# Nanobody design against bacterial ribosomal protein bS20

Target, small ribosomal subunit protein bS20: MPQHKSAEKRMRTSAEARIRNRQKRTRCRAAEKKVLSLADKPTAQVELAKVFALLDHMATKGLYHQNTTARIKAKLSRHVGSLQG

Starting nanobody, numbered sequentially: QVQLQESGGGLVQPGGSLRLSCAASGRTSSDYAMGWFRQAPGKGREFVASIDFDGFFKDYTDSVKGRFTISRDNAKNTMYLQMNNLKPEDTATYYCARLKPDGDVYYVENYDHWGQGTQVTVSS

This is the structural model for those sequences.
Amino acid sequence: MPQHKSAEKRMRTSAEARIRNRQKRTRCRAAEKKVLSLADKPTAQVELAKVFALLDHMATKGLYHQNTTARIKAKLSRHVGSLQG
Amino acid sequence: QVQLQESGGGLVQPGGSLRLSCAASGRTSSDYAMGWFRQAPGKGREFVASIDFDGFFKDYTDSVKGRFTISRDNAKNTMYLQMNNLKPEDTATYYCARLKPDGDVYYVENYDHWGQGTQVTVSS
Repeated sequence: MPQHKSAEKRMRTSAEARIRNRQKRTRCRAAEKKVLSLADKPTAQVELAKVFALLDHMATKGLYHQNTTARIKAKLSRHVGSLQG
Repeated sequence: QVQLQESGGGLVQPGGSLRLSCAASGRTSSDYAMGWFRQAPGKGREFVASIDFDGFFKDYTDSVKGRFTISRDNAKNTMYLQMNNLKPEDTATYYCARLKPDGDVYYVENYDHWGQGTQVTVSS
């Protein structure tokens, strides 16, 4: 079995994926924090929609489990729903 | 190892348009989020726009929303900033930069590679 070329490709591909995945996770966490920091309901609703799209994207890419995205969505929805306005 | 080169700056009248390009050398820049910053005389560098590695998320500073569009072509290892409806306040040196993997897009210190800049002047 010609394994040394495949192993080198897997190492390179994994390193590239780690860079991309780390940036996606960092972006996602920052977006969640932004929603939680907002007190103006109309503004928070706009940001909530953006974070939902990001969470769906994270699930599609396999970076978050669907249960994780569902839990985060529920948390953010409760926060925004509790705001006055 | 990684080199970034901006192009497309120039002198333009208010209401005009320019398209900036940022060509990256080196193979790894297509895996990174990238950003545009600008620096007016006497001021620090300010965030203009950012784009993640696959273009799914983009961010803009408020003063350019609706007028500027960031994009990228990873096959050409190039990022773009389409600047429409230019105003005198947009006059600055524009820099492209590569984001560190753990960095928030808004802060200069989170970018580890920078271009040399291209001048945009919107008529005096």

All structures and effects described here come from computational prediction, not measurement.

## The CDR2 aromatics and CDR1

The first candidate changed binder Phe56 to Tyr and Phe57 to Asp. Phe56 had rested on target Ala53, Leu54 and His57, and Phe57 on target Arg27 and Leu54. Predicted affinity decreased. No reliable pose emerged, perhaps because both replacements brought polarity to a partly hydrophobic patch.

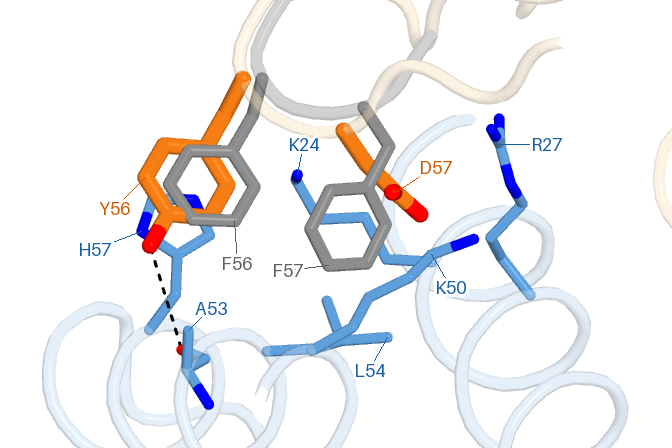
Phe56 to Tyr and Phe57 to Asp near target Arg27, Leu54 and His57, with old side chains gray, new ones orange and target residues blue. Throughout, dashed lines are the polar contacts of just the one model drawn; the text follows the consensus of the predictions, so the two can differ.

Next came binder Asp31 to Ala and Asp54 to Trp. Asp31 had touched target Glu16, Arg20 and Gln23, and Asp54 had paired with target Lys24. This was predicted to weaken binding greatly. The placement became uncertain, plausibly from losing salt bridges to both Arg20 and Lys24.

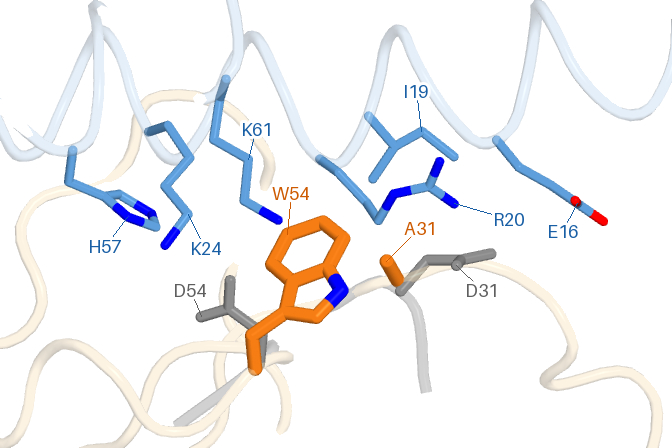
Asp31 to Ala and Asp54 to Trp, overlaid on the earlier pose, near target Arg20 and Lys24.

Binder Phe56 to Tyr returned with Phe57 to Arg, again at the contacts around target Leu54. The candidate came out far behind in the prediction, without a dependable pose. Arginine fared worse than aspartate had, suggesting repulsion from target Arg27.

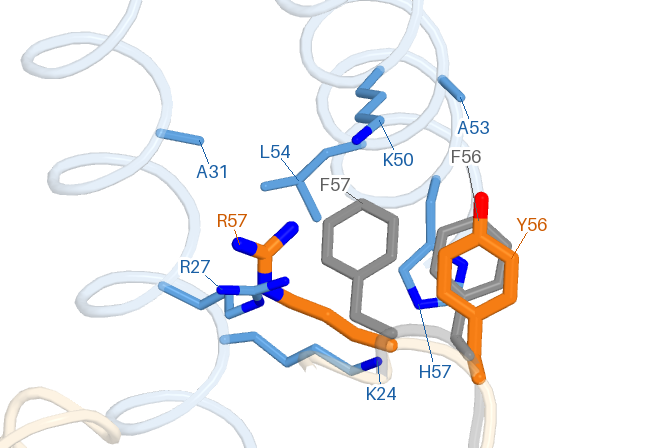
Phe56 to Tyr and Phe57 to Arg, overlaid on the earlier pose, near target Arg27 and Leu54.

Binder Tyr32 to Ser and Phe53 to Ile removed rings lying against target Ile19 and against target Arg20 and Lys24, respectively. A much weaker binder was expected. No convincing complex formed, possibly because the smaller side chains covered too little of the helix.

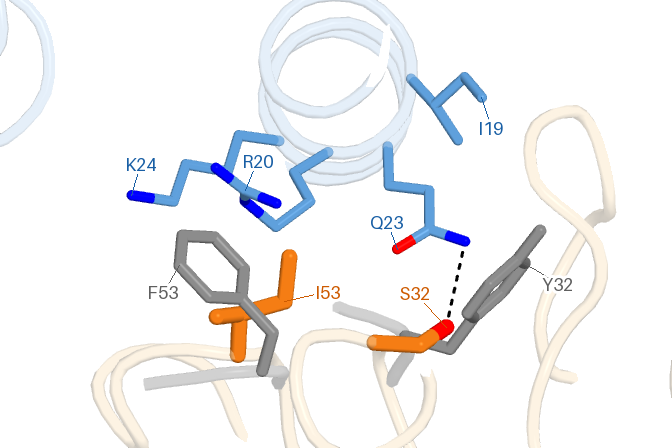
Tyr32 to Ser and Phe53 to Ile beside target Ile19, Arg20 and Lys24.

## Around target Gln23 and Arg27

Binder Asp52 to Tyr replaced a salt bridge to target Lys24, while Val105 to Pro altered a CDR3 residue with no consistent contact. Predicted affinity increased, making this the best design so far. Tyr52 lay against target Gln23 and Arg27, Pro105 also reached Arg27, and binder Asp54 and Phe57 gained contacts with target His57. Packing around the long arginine side chain may have outweighed the lost charge pair.

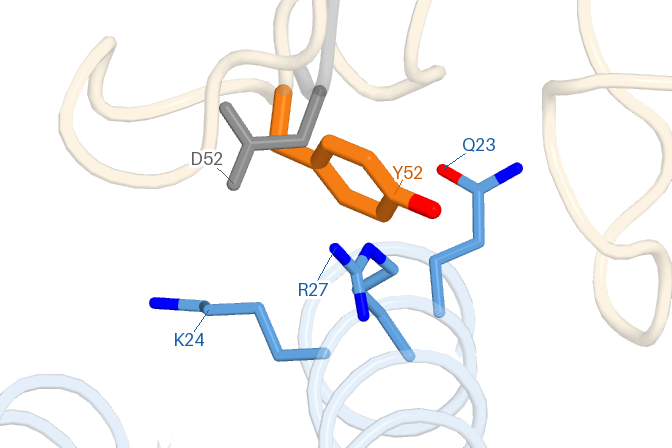
Asp52 to Tyr beside target Gln23, Lys24 and Arg27.

On that background, binder Asp59 to Leu was combined with Asp104 to Glu. Asp59 had formed salt bridges with target Arg27 and Lys50, whereas Asp104 only grazed target Thr26 and Ala30. The pair was predicted to be severely damaging. Leu59 still touched Arg27 and Glu104 met Ala30, but Pro105 lost its Arg27 contact. Removing both salt bridges was a likely cost.

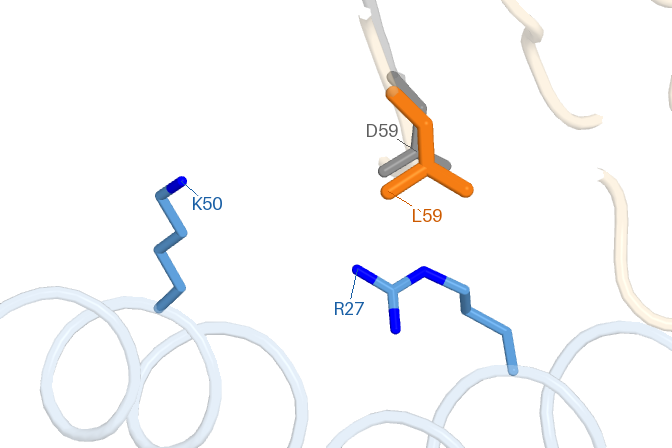
Asp59 to Leu beside target Arg27 and Lys50.

Binder Ala33 to Thr and Lys100 to Thr changed two residues making backbone hydrogen bonds to target Gln23. The candidate came out behind in the prediction. Thr33 added a hydrogen bond to Gln23, but Thr100 made no lasting contact, Tyr52 left Gln23, and binder Asp54 lost its salt bridge to target Lys24. The new bond apparently did not repay this rearrangement.

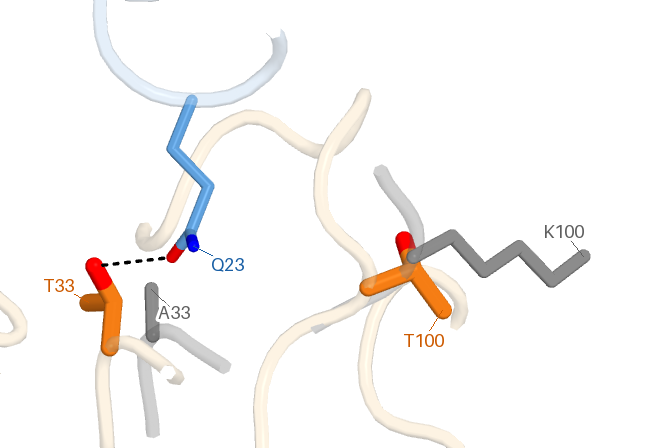
Ala33 to Thr and Lys100 to Thr around target Gln23.

Binder Phe53 to Asp was tried with Phe57 to Asp. Phe53 had leaned on target Arg20, while Phe57 now spanned target Lys24, Arg27, Leu54, His57 and Met58. Predicted affinity fell. Asp53 formed salt bridges with Arg20 and Lys24, and Asp57 with Arg27, but binder Asp54 and Asp59 lost theirs to Lys24 and Arg27. The acids may have competed for partners while the ring's broad packing shrank.

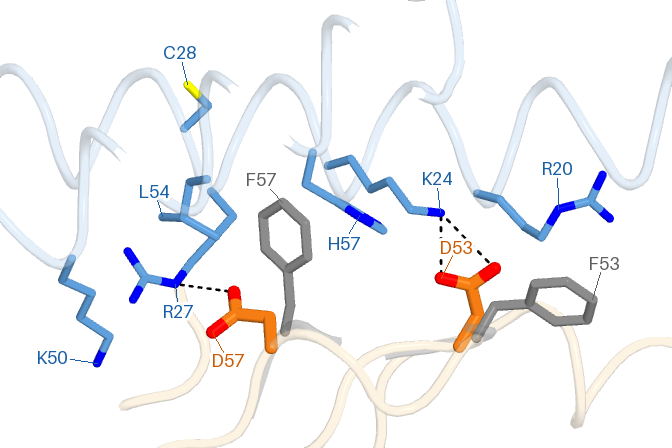
Phe53 to Asp and Phe57 to Asp near target Arg20, Lys24, Arg27 and Leu54.

## Target Arg22 and the CDR2 contacts

Binder Thr28 to Val changed a residue with no regular contact, and Asp102 to Phe removed a salt bridge to target Arg22. Binding was predicted to weaken sharply. With no trustworthy pose, the lost charge pair was only the likelier explanation.

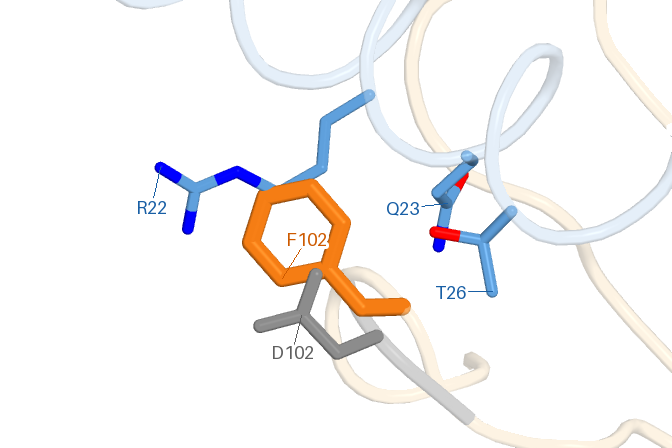
Asp102 to Phe, overlaid on the earlier pose, near target Arg22 and Thr26.

Binder Asp54 to Ser and Phe56 to Leu shortened an acid engaging target Lys24 and His57 and replaced the ring on target Ala53, Leu54 and His57. Predicted affinity dropped steeply, and the binder's position was unresolved. Both substitutions could have loosened the hold around His57.

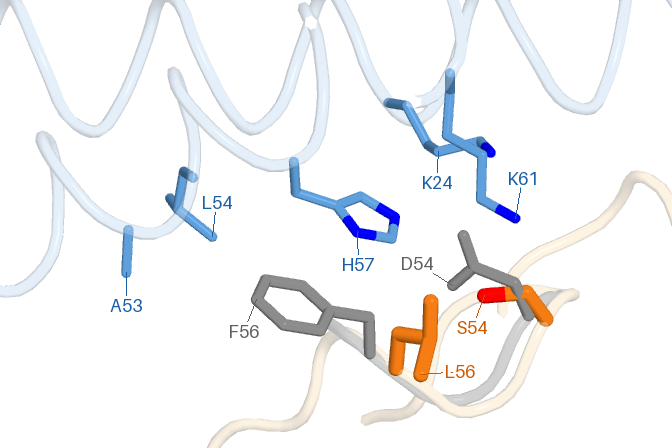
Asp54 to Ser and Phe56 to Leu, overlaid on the earlier pose, near target Lys24, Leu54 and His57.

Binder Tyr52 to Arg and Tyr106 to Leu removed a ring against target Gln23 and Arg27 and a hydrogen bond to that arginine. This candidate finished far behind in the prediction and lacked a reliable pose. Arg52 would bring positive charge to a basic surface, and leucine has no hydroxyl to offer.

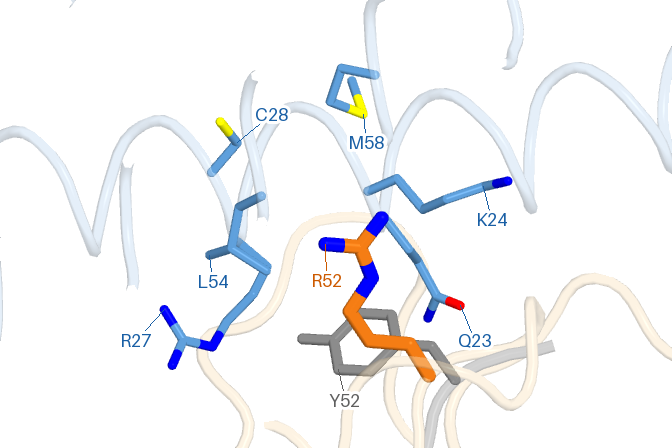
Tyr52 to Arg, overlaid on the earlier pose, near target Gln23, Lys24 and Arg27.

## The Glu16–Arg20 end and the Arg27 patch

Binder Asp31 to Asn was paired with Asp104 to Val. Asp31 had formed a salt bridge with target Arg20 while sitting close to acidic target Glu16; Asp104 skimmed target Thr26 and Ala30. The pair was predicted to strengthen binding and joined the best design so far. Asn31 touched both neighbors and hydrogen-bonded to Arg20, while Val104 remained peripheral. Relief of repulsion from Glu16 was plausible, though neither substitution was tested alone.

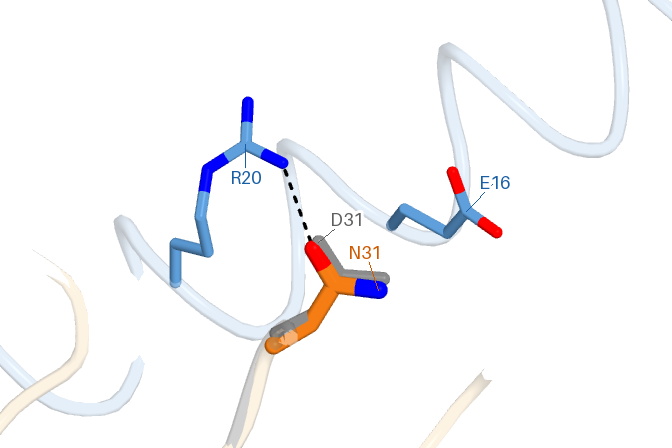
Asp31 to Asn beside target Glu16 and Arg20.

Binder Tyr52 to Lys and Phe57 to Lys replaced two rings that both lay on target Arg27. The result was expected to be a far weaker binder. No pose was well supported, probably reflecting lost packing and repulsion from target Lys24 and Arg27.

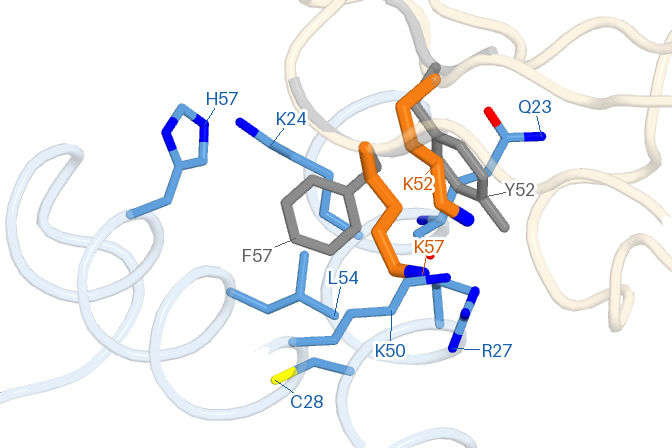
Tyr52 to Lys and Phe57 to Lys, overlaid on the earlier pose, near target Lys24 and Arg27.

Binder Phe57 to Asp and Tyr106 to Leu were then combined, giving up the packing from target Lys24 to Met58 and the hydrogen bond to target Arg27. The prediction was strongly unfavorable, with no settled pose. An acid at 57 apparently could not make up for both losses.

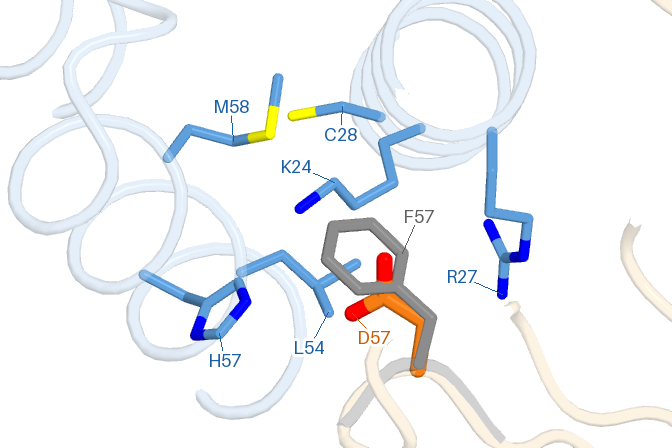
Phe57 to Asp, overlaid on the earlier pose, near target Arg27, Leu54 and Met58.

Binder Tyr32 to Phe accompanied Phe53 to Asp; the old rings had touched target Ile19 and Arg20, respectively. This came out ahead in the prediction and became the best design so far. Phe32 covered target Glu16, Ile19 and Arg20, and Asp53 formed salt bridges with Arg20 and Lys24. Binder Asn31 lost its contacts, but Ser30 gained a backbone hydrogen bond to Arg20 and Pro101 met Ile19. Asp53 seemed to suit its basic neighbors, so its earlier setback may have come from the accompanying Asp57.

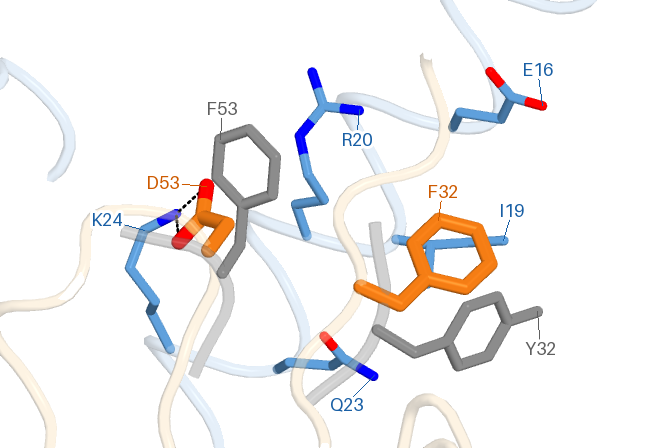
Tyr32 to Phe and Phe53 to Asp beside target Glu16, Ile19, Arg20 and Lys24.

Binder Ser30 to Tyr and Asp59 to Glu altered that backbone bond's residue and a salt bridge partner of target Arg27. Predicted affinity decreased. Glu59 kept the salt bridge, whereas Tyr30 made no stable contact, hinting that the lost bond to target Arg20 mattered.

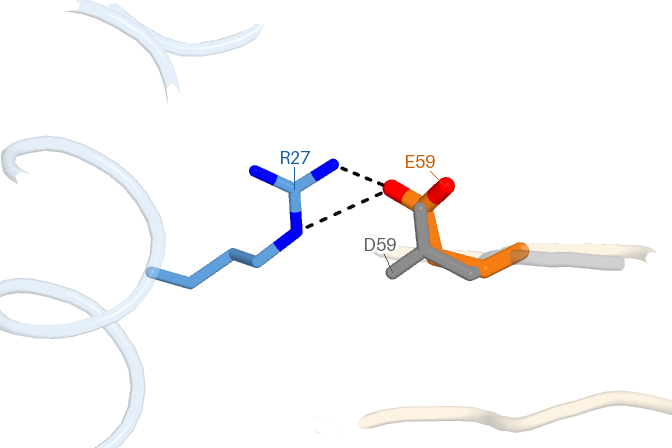
Asp59 to Glu beside target Arg27.

Binder Phe32 to Tyr and Pro101 to Gly changed two residues resting on target Ile19. The combination was predicted to be highly damaging. Tyr32 kept the same packing partners, but Gly101 traded Ile19 for a backbone hydrogen bond to target Gln23, and binder Ser30 and Lys100 lost their backbone bonds to the target. Glycine may have loosened CDR3, although its effect was not isolated.

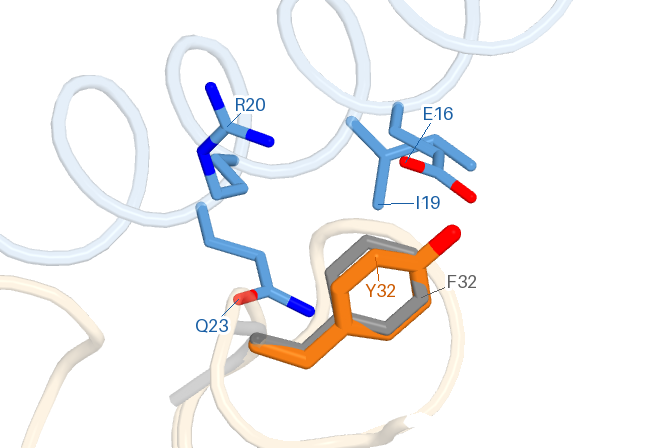
Phe32 to Tyr beside target Glu16, Ile19 and Arg20.

## The assembled interface

The best design overall carried Asp31 to Asn, Tyr32 to Phe, Asp52 to Tyr, Phe53 to Asp, Asp104 to Val and Val105 to Pro. It had a confidently modelled interface and was expected to bind far more strongly than the starting nanobody.

Final sequence: QVQLQESGGGLVQPGGSLRLSCAASGRTSSNFAMGWFRQAPGKGREFVASIYDDGFFKDYTDSVKGRFTISRDNAKNTMYLQMNNLKPEDTATYYCARLKPDGVPYYVENYDHWGQGTQVTVSS

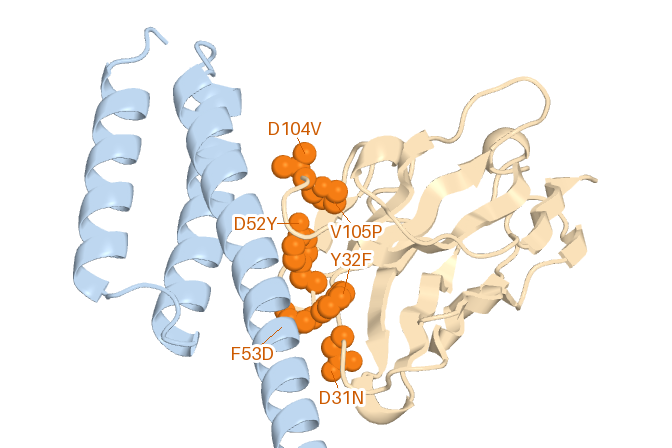
The final complex, with the target pale blue, the binder pale orange and side chains that differ from the start as orange spheres.

The predictions favored a binder that combines aromatic packing with well-placed acids on this basic, helical surface. Target Arg27 was central, met by binder Tyr52, Phe57, Pro105, the Tyr106 hydrogen bond and the Asp59 salt bridge. Phenylalanines at binder positions 56 and 57 suited the patch around target Leu54 and His57, with Asp54 bonding to the histidine. Binder Phe32 and Pro101 covered target Ile19.

Acids were favored at binder position 53, facing target Arg20 and Lys24, and at 102, facing target Arg22. Near target Glu16, neutral Asn31 was part of a predicted gain. Backbone bonds from binder Ser30 to target Arg20, and from Ala33, Leu99 and Lys100 to target Gln23, completed the interface.

The predictions argued against positive charge at binder position 52, either charge at 57, hydrophobic replacements for Asp59 or Asp102, and glycine at 101. Because substitutions came in pairs, these preferences for single positions remain inferences.